An antibody Fv against a START-like domain-containing protein

The surface this antibody covers is a run of beta strands, a short loop and parts of the neighboring helices, on a START-like domain-containing protein from Bacteroidota. It is rich in aspartate and glutamate, with tryptophans set among them.

Here is the target: MKKSKIKIEYPLNNASLTILWNSIGTQYGLSEWFADEVTVDDTTYTFRWDDWEQEARLLHLRQNSYIRFQWEEDKGTDAYFEIKIVTSELTRELVLQVTDYAGPEEGDEVILLWNKSVEKLRRLTGM

And here is the starting Fv: VH: EVQLVQSGAEVKKPGASVKVSCKASGYTFTKHWVHWVRQAPGQGLEWIGGIRPKNGKTKYRQKFQGRVTMTADTSTSTVYMELSSLRSEDTAVYYCARGPDKITGVVLGFLLAVWGQGTLVTVSS VL: DVQVTQSPSSLSASVGDRVTITCRSSQSLFVNRRKKALSWYLHKPGKAPQLLIYEASKRASGVPDRFSGSGSGTDFTLTISSLQPEDFATYYCMQHVGGTVTFGQGTKVEIK

Predicted starting complex, target first:
Amino acid sequence: MKKSKIKIEYPLNNASLTILWNSIGTQYGLSEWFADEVTVDDTTYTFRWDDWEQEARLLHLRQNSYIRFQWEEDKGTDAYFEIKIVTSELTRELVLQVTDYAGPEEGDEVILLWNKSVEKLRRLTGM
Amino acid sequence: EVQLVQSGAEVKKPGASVKVSCKASGYTFTKHWVHWVRQAPGQGLEWIGGIRPKNGKTKYRQKFQGRVTMTADTSTSTVYMELSSLRSEDTAVYYCARGPDKITGVVLGFLLAVWGQGTLVTVSS
Amino acid sequence: DVQVTQSPSSLSASVGDRVTITCRSSQSLFVNRRKKALSWYLHKPGKAPQLLIYEASKRASGVPDRFSGSGSGTDFTLTISSLQPEDFATYYCMQHVGGTVTFGQGTKVEIK
Repeated sequence: MKKSKIKIEYPLNNASLTILWNSIGTQYGLSEWFADEVTVDDTTYTFRWDDWEQEARLLHLRQNSYIRFQWEEDKGTDAYFEIKIVTSELTRELVLQVTDYAGPEEGDEVILLWNKSVEKLRRLTGM
Repeated sequence: EVQLVQSGAEVKKPGASVKVSCKASGYTFTKHWVHWVRQAPGQGLEWIGGIRPKNGKTKYRQKFQGRVTMTADTSTSTVYMELSSLRSEDTAVYYCARGPDKITGVVLGFLLAVWGQGTLVTVSS
Repeated sequence: DVQVTQSPSSLSASVGDRVTITCRSSQSLFVNRRKKALSWYLHKPGKAPQLLIYEASKRASGVPDRFSGSGSGTDFTLTISSLQPEDFATYYCMQHVGGTVTFGQGTKVEIK
């Protein structure tokens, strides 16, 4: 079964680029909201939740802009996930853009999981 | 070959405690959660709790909180489950089970992939 | 705690029959971006339980392909496409969301 691309935007209030980048673009930042623990070996990131762990390869990183990963399970496919900082041309506020891939009929659940994770990020950072 | 070998059957009186052992072999003992599951006569499977031997972290089903203690001895690759204040309804076969090996970069430590042979604990006056 | 309920509680079937067992959860078992925290086990009297299906639809190593799992969200199904004599057993679904484990009450499959 083929996965389909999902894009989600999260407008932020009074966001700091430096704080936001440290949260999404670093091992320690990701361990505070995205996963319970993050370990890195070269380009392989291991994300851990309770008893669950899952490996991803870092595909691309641009400082102060975005970080992109591919789950090891998705290797050889077009699937990836990405967390990106953009500036709204209309409001000039920072927006967090998430790109992910979901299997058939899983899209709503993937969005709900991202919503929960980003809400934790908002609480930790005051954005 | 991955194996979990449990201690032998136990007969206990109400109010006593029982300590069941589960000796692991064929893998790196500290890499996997070990869980305990029981089945009373005529009943279904019931999860009791689990332990991560690397750091001794435990999770217990709330029903057993206060009566169960799980420990791990890394020098002997053995997990122990002690159940105290035994009652007749604690009569059951007790199983230990190990979480899975990594599959395509994923580990689900509460998935029960490898099982011990079971230990009958009988509680009677 | 997340509860899971199986249906039916028991059934009788003949060798070669297609058997379907359902498992319903009190909440969604979709976790950690894409994983379904639902597995199926087989248990015969006098033997240890055996993992059949994990992540709702993936067969464990060594499990015959007549066993299949499906479902998402709260509704899950185990199917045995052509029942064999060795498939007499009690089948359990199990959830493991949020650091707890709950088994369904079991479905006893009897061979006519």

We number residues sequentially along each chain, without an antibody numbering scheme. Every structure and outcome here is a computed prediction, and real binding may differ.

At the start, CDR-H3 lies along the target's stretch from D51 to E55. Heavy-chain G105, V107 and G109 make backbone-to-backbone hydrogen bonds with target E55, E53 and D51, much as one strand pairs with another. CDR-L1 covers target W49 and W52 and reaches the helix carrying E109. Each trial alters the best design so far, which we call the working design, and is compared with it.

We begin with heavy-chain G105N together with light-chain N32M, and the pair is predicted to weaken binding. The glycine had its backbone bond to target E55, and the light-chain asparagine rested against target W49 and W52. The variant cannot be placed reliably on the target, so we have no new contacts to read and cannot divide the blame.

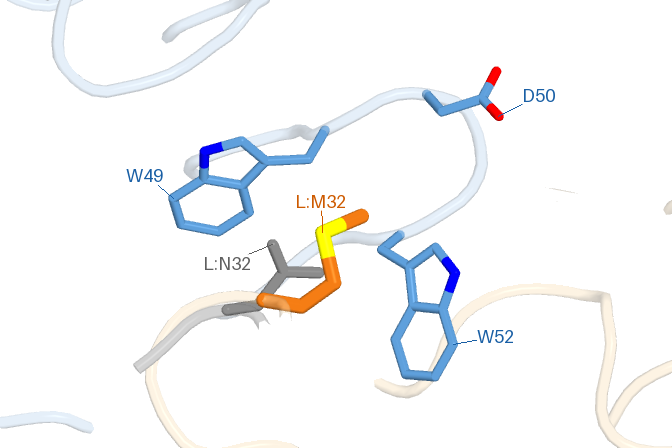
Light-chain N32M near target W49, D50 and W52, with the old side chain in gray, the new one in orange and target residues in blue. Dashes in these pictures mark polar contacts in a single prediction; the text counts only contacts that most of the models share.

Trial 2, light-chain N32Q, gives a better predicted binder. Glutamine keeps the amide, adds a methylene and lies against the same target tryptophans, W49 and W52. Elsewhere, heavy-chain W33 trades its contact with target D51 for a hydrogen bond to the D50 backbone, heavy-chain K57 gains a salt bridge to target D50, and heavy-chain F110 loses its backbone bond to target D51. The benefit may come from this resettling around the target's loop. We carry the mutation forward.

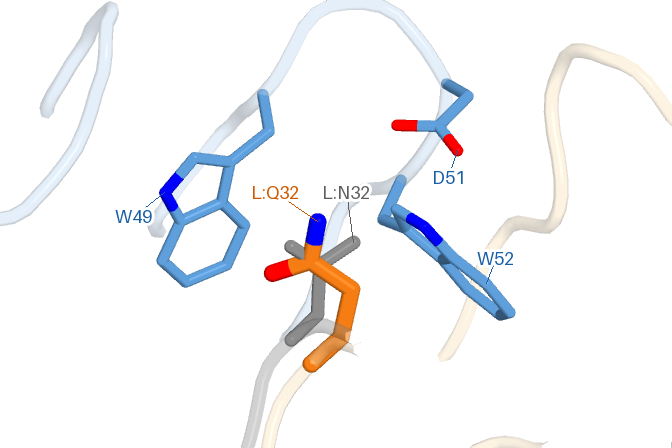
Light-chain N32Q beside target W49, D51 and W52.

Trial 3 is heavy-chain W33R/G105L, a large predicted loss. Beforehand, the CDR-H1 tryptophan bonds to the backbone of target D50, and the glycine to that of E55. Afterward there is no trustworthy model of the complex, and this trial alone cannot separate the two mutations.

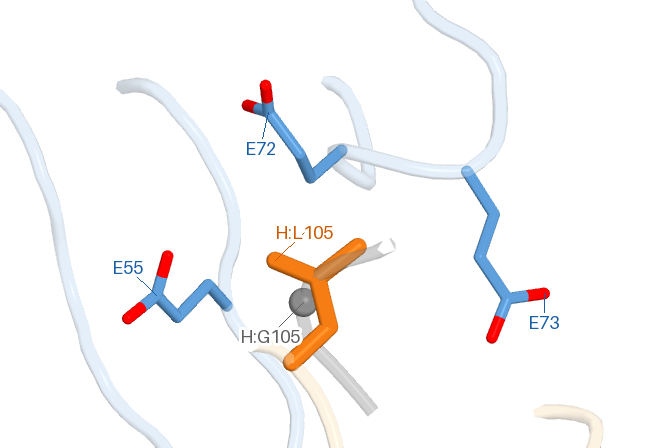
Heavy-chain G105L with target E55, E72 and E73.

In trial 4, heavy-chain R52N in CDR-H2 is predicted to weaken binding greatly. The arginine sits near target R48, so you might expect removing a like charge to help. But asparagine finds no lasting partner, while heavy-chain W33 loses its hydrogen bond to target D50 and heavy-chain K59 stops leaning on that residue. Perhaps the long arginine supports this corner of the interface in a way that outweighs the repulsion.

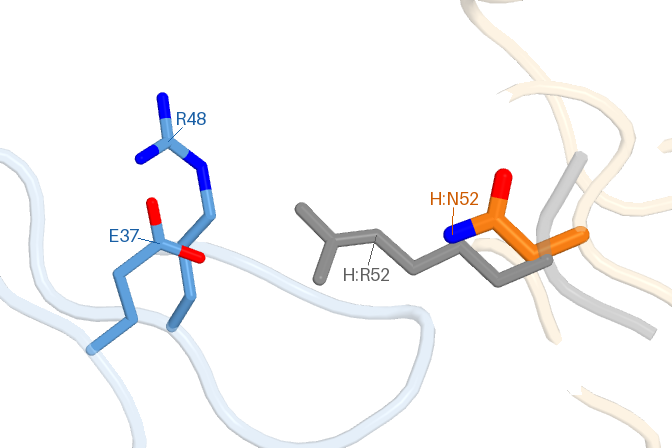
Heavy-chain R52N facing target E37 and R48.

Trial 5 takes us back to CDR-L1 with light-chain K35R, which is predicted to be helpful. Lysine lies against target W52 and forms a salt bridge with E73. Arginine does both, and its broad guanidinium group can offer more hydrogen bonds; here the residue adds one to target Q54. Heavy-chain V106 also comes into contact with target E73. The arginine joins the working design.

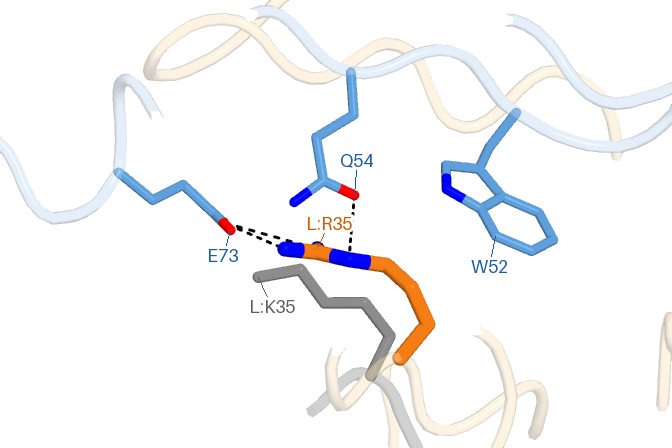
Light-chain K35R among target W52, Q54 and E73.

Heavy-chain T104D, in trial 6, is predicted to be harmless, with no clear gain. This CDR-H3 threonine touches target E73, and aspartate keeps the contact while adding a backbone-to-backbone bond. Heavy-chain W33 and K102 settle against target D51 and E55, but heavy-chain V106 leaves target E73. The changes seem to cancel, and the working design stays as it is.

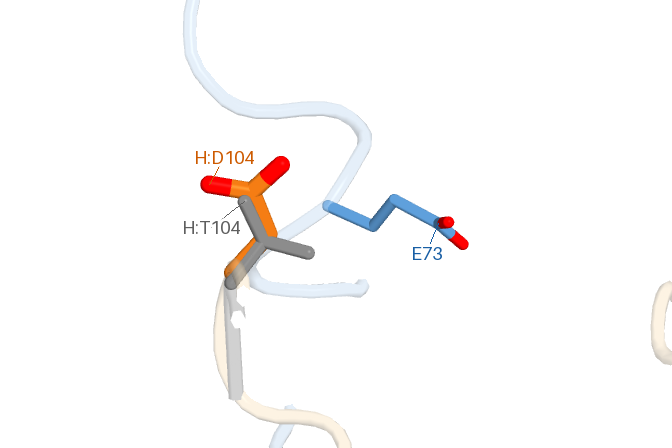
Heavy-chain T104D next to target E73.

With light-chain R35L, trial 7 gives a poorer predicted binder. Leucine still meets target W52, but it cannot make arginine's salt bridge to E73 or its hydrogen bond to Q54. Covering the tryptophan appears to be only part of this position's job.

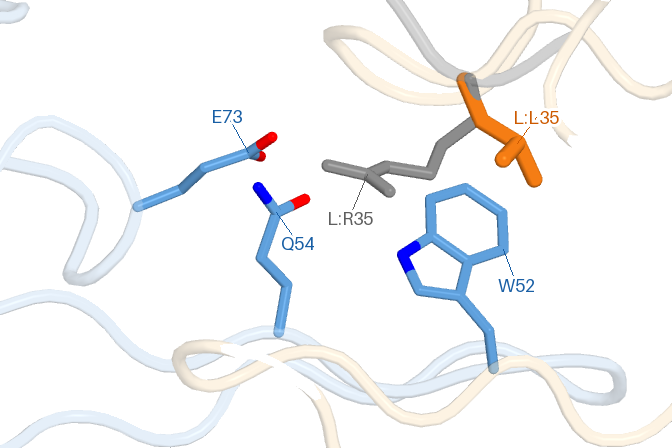
Light-chain R35L with target W52, Q54 and E73.

Trial 8 tests heavy-chain G105L alone, and it scores far below the working design. Where glycine paired with the backbone of target E55, the leucine variant has no dependable placement. So this mutation suffices for a loss like that in trial 3, and the effect of heavy-chain W33R remains unknown.

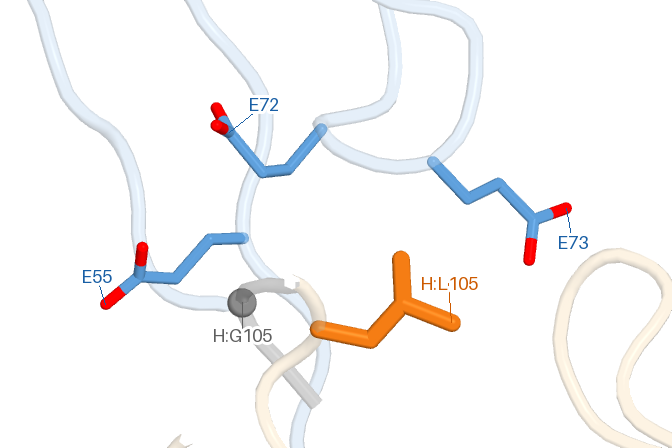
Heavy-chain G105L near target E55, E72 and E73.

In trial 9, heavy-chain G105N alone is predicted to be very harmful. Once more the complex is too uncertain to tell us what becomes of the bond to target E55. Since a polar side chain and a greasy one both fare badly, the position probably needs glycine's small size or its freedom to adopt unusual backbone angles.

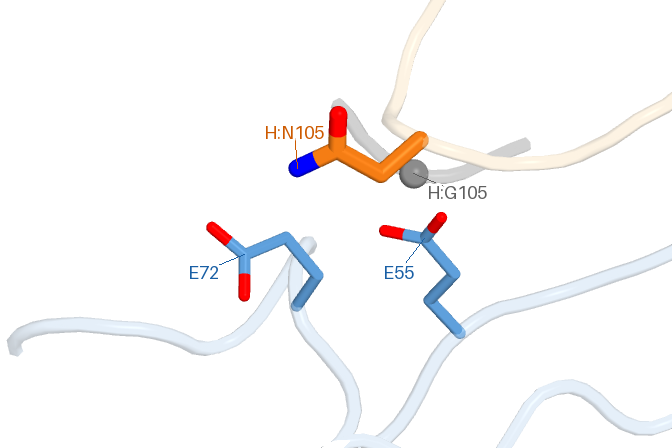
Heavy-chain G105N, laid onto the earlier design's pose, with target E55 and E72.

Trial 10, light-chain R35A, brings a large predicted loss. Alanine still touches target W52, but the polar links to Q54 and E73 disappear, and heavy-chain V106 slips off target E73. The drop is greater than with leucine, which suggests that bulk and polar bonding each contribute here.

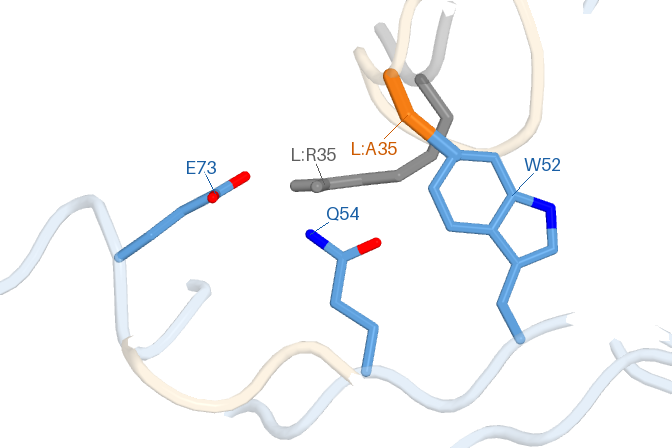
Light-chain R35A beside target W52, Q54 and E73.

We move to CDR-L3 for trial 11, where light-chain H96F makes a much poorer predicted binder. Histidine only grazes target D51, whereas phenylalanine presses against target W52. Meanwhile, heavy-chain L108 loses its own contact with that tryptophan, and light-chain R34 loses a salt bridge to target D74, although heavy-chain W33 regains target D51. The new ring may be displacing a more useful partner of the tryptophan.

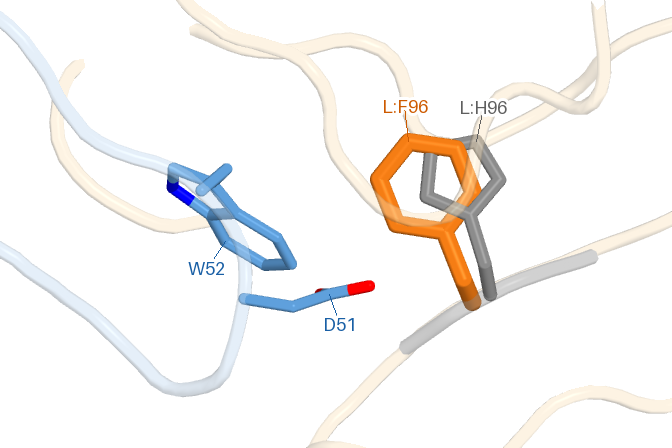
Light-chain H96F near target D51 and W52.

Trial 12 combines light-chain Q32F/G98N and scores below the working design. Phenylalanine lies against target W49 and W52 as glutamine did, and the CDR-L3 position exchanges a glancing contact with target D51 for one with D50. Heavy-chain W33 and F110 recover their starting contacts with target D51, while heavy-chain V106 leaves target E73. These shifts do not clearly explain the loss, and neither mutation is isolated.

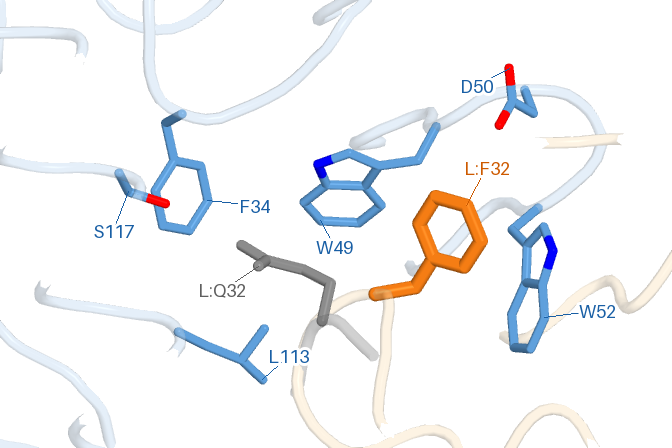
Light-chain Q32F with target F34, W49, D50, W52, L113 and S117.

In trial 13, heavy-chain G109F is predicted to strengthen binding. This CDR-H3 glycine offers only its backbone bond to target D51. Phenylalanine preserves that bond and spreads against target R48, D51, W52 and E53, and heavy-chain R52 now rests on target R48 too. Some contacts fall away, including heavy-chain V106 with target E73 and light-chain F30 and V31 with target L113 and W52. The ring plausibly more than compensates by covering surface that glycine left bare. We keep it.

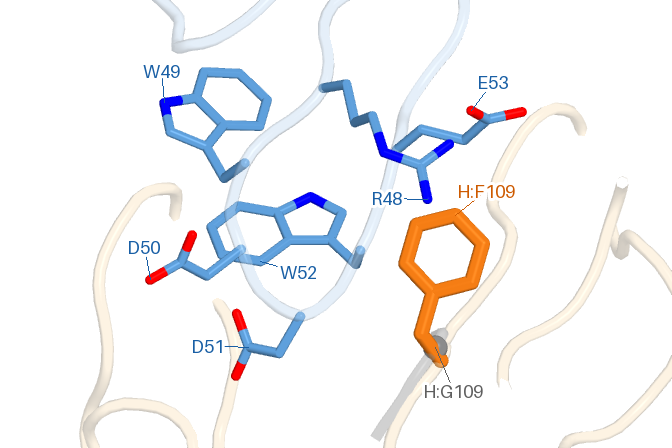
Heavy-chain G109F against the target stretch from R48 to E53.

Heavy-chain G105H, in trial 14, is a large predicted loss. Locally it looks attractive: histidine retains the backbone bond to target E55, adds a further hydrogen bond to it and lies against both E55 and E72. CDR-L1 also gains contacts on the target's E109 helix. However, heavy-chain R52 loses its contact with target R48 and a salt bridge it has by now formed with E37, and heavy-chain K59 no longer leans on target D50. A side chain here may shift the whole Fv, consistent with a need for glycine's size or flexibility.

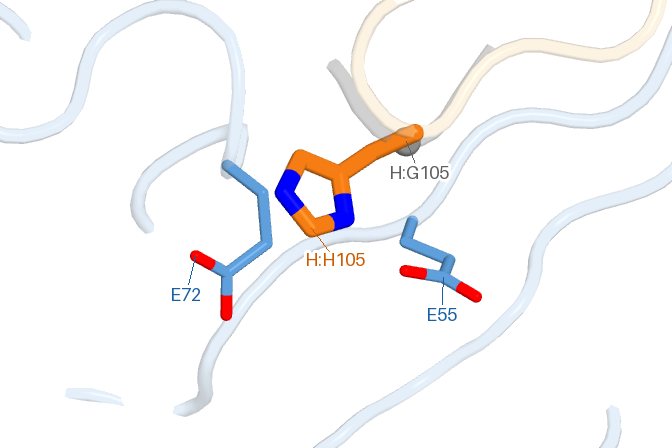
Heavy-chain G105H beside target E55 and E72.

Trial 15, light-chain R34I, leaves predicted binding about the same. In the working design, this CDR-L1 arginine forms a salt bridge with target D100, bonds to the Y101 backbone and touches V110, but also sits near the positive K3. Isoleucine gives up the polar bonds, escapes the like charge and nestles against target E106, E109 and V110. It looks like an even trade, and the arginine stays.

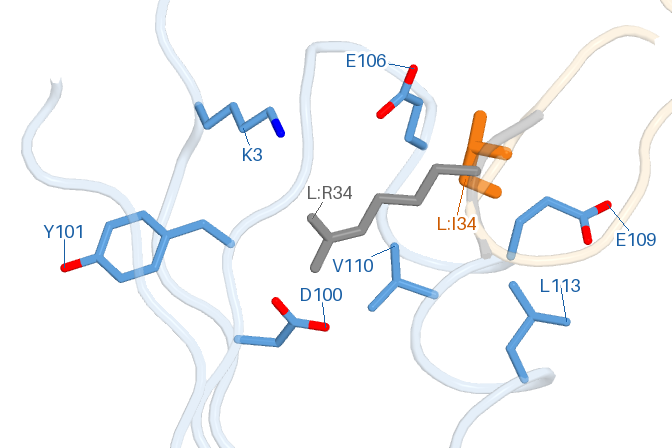
Light-chain R34I among target K3, D100, Y101, E106, E109, V110 and L113.

Trial 16 pairs heavy-chain T104D with light-chain V31A, for a predicted gain. Aspartate keeps the contact and backbone bond with target E73 that threonine makes at this stage. In CDR-L1, valine only brushed target L113, and alanine has no consistent partner. Heavy-chain K102 gains contact with target E55, and light-chain R34 loses its bond to target Y101. The contacts offer no clear explanation. The aspartate was neutral in an earlier background and the alanine is untested alone, so we credit the pair and carry both forward.

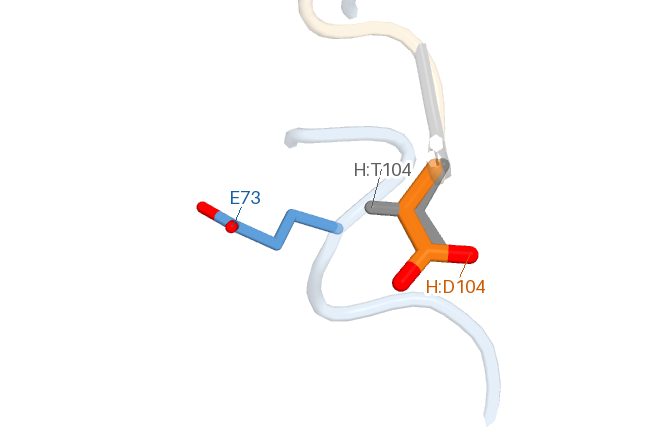
Heavy-chain T104D alongside target E73.

In trial 17, heavy-chain R52Y with light-chain R34W is predicted to be harmful. Tyrosine stays against target R48 but gives up the salt bridge to E37. Tryptophan covers target V110 and L113 but gives up the salt bridge to D100. Heavy-chain K54 picks up target E37, and the backbone of light-chain G99 bonds to target D51, apparently without making up the difference. Losing positive charge against an acidic surface is a plausible cause, though we cannot assign it to either mutation.

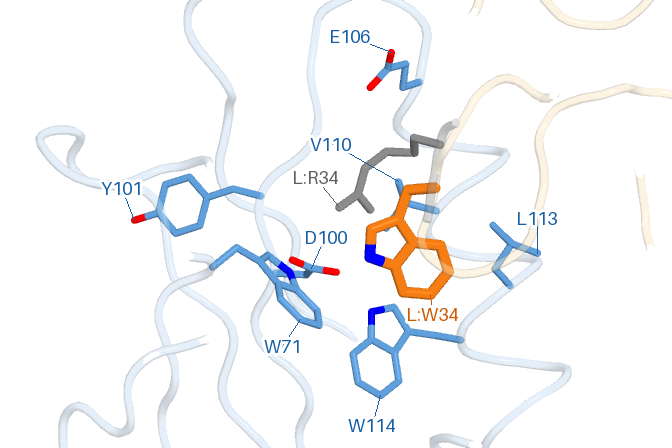
Light-chain R34W with target W71, D100, Y101, E106, V110, L113 and W114.

The best design overall is therefore the one from trial 16, a far better predicted binder than the start, with a confidently modelled interface. It carries heavy-chain T104D/G109F and light-chain V31A/N32Q/K35R.

Here is its sequence: VH: EVQLVQSGAEVKKPGASVKVSCKASGYTFTKHWVHWVRQAPGQGLEWIGGIRPKNGKTKYRQKFQGRVTMTADTSTSTVYMELSSLRSEDTAVYYCARGPDKIDGVVLFFLLAVWGQGTLVTVSS VL: DVQVTQSPSSLSASVGDRVTITCRSSQSLFAQRRRKALSWYLHKPGKAPQLLIYEASKRASGVPDRFSGSGSGTDFTLTISSLQPEDFATYYCMQHVGGTVTFGQGTKVEIK

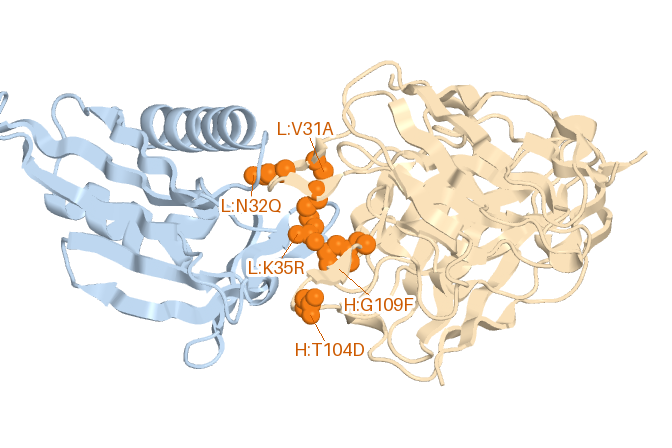
The whole final complex, with the target in pale blue, the binder in pale orange and the side chains that differ from the start as orange spheres.

So what does this target want from a binder? The predictions favor a CDR-H3 whose backbone pairs with target D51, E53 and E55. They favor glycine at heavy-chain 105, where leucine, asparagine and histidine are all costly, but phenylalanine at heavy-chain 109, where a ring can cover target R48 and W52. Two glycines in one loop can offer very different opportunities.

Around that core, the predictions favor arginine at light-chain 35, long enough to lie on target W52 and charged to pair with E73, and arginine at heavy-chain 52, near target E37. Glutamine is preferred to asparagine at light-chain 32, perhaps indirectly, since it is not among the final design's main contacts. Light-chain 34 accepts arginine or isoleucine, and aspartate at heavy-chain 104 is favored together with alanine at light-chain 31. The changes to avoid, by these predictions, are adding a side chain at heavy-chain 105, swapping the arginine at heavy-chain 52 or light-chain 35 for a shorter, uncharged residue, and crowding target W52 with phenylalanine at light-chain 96.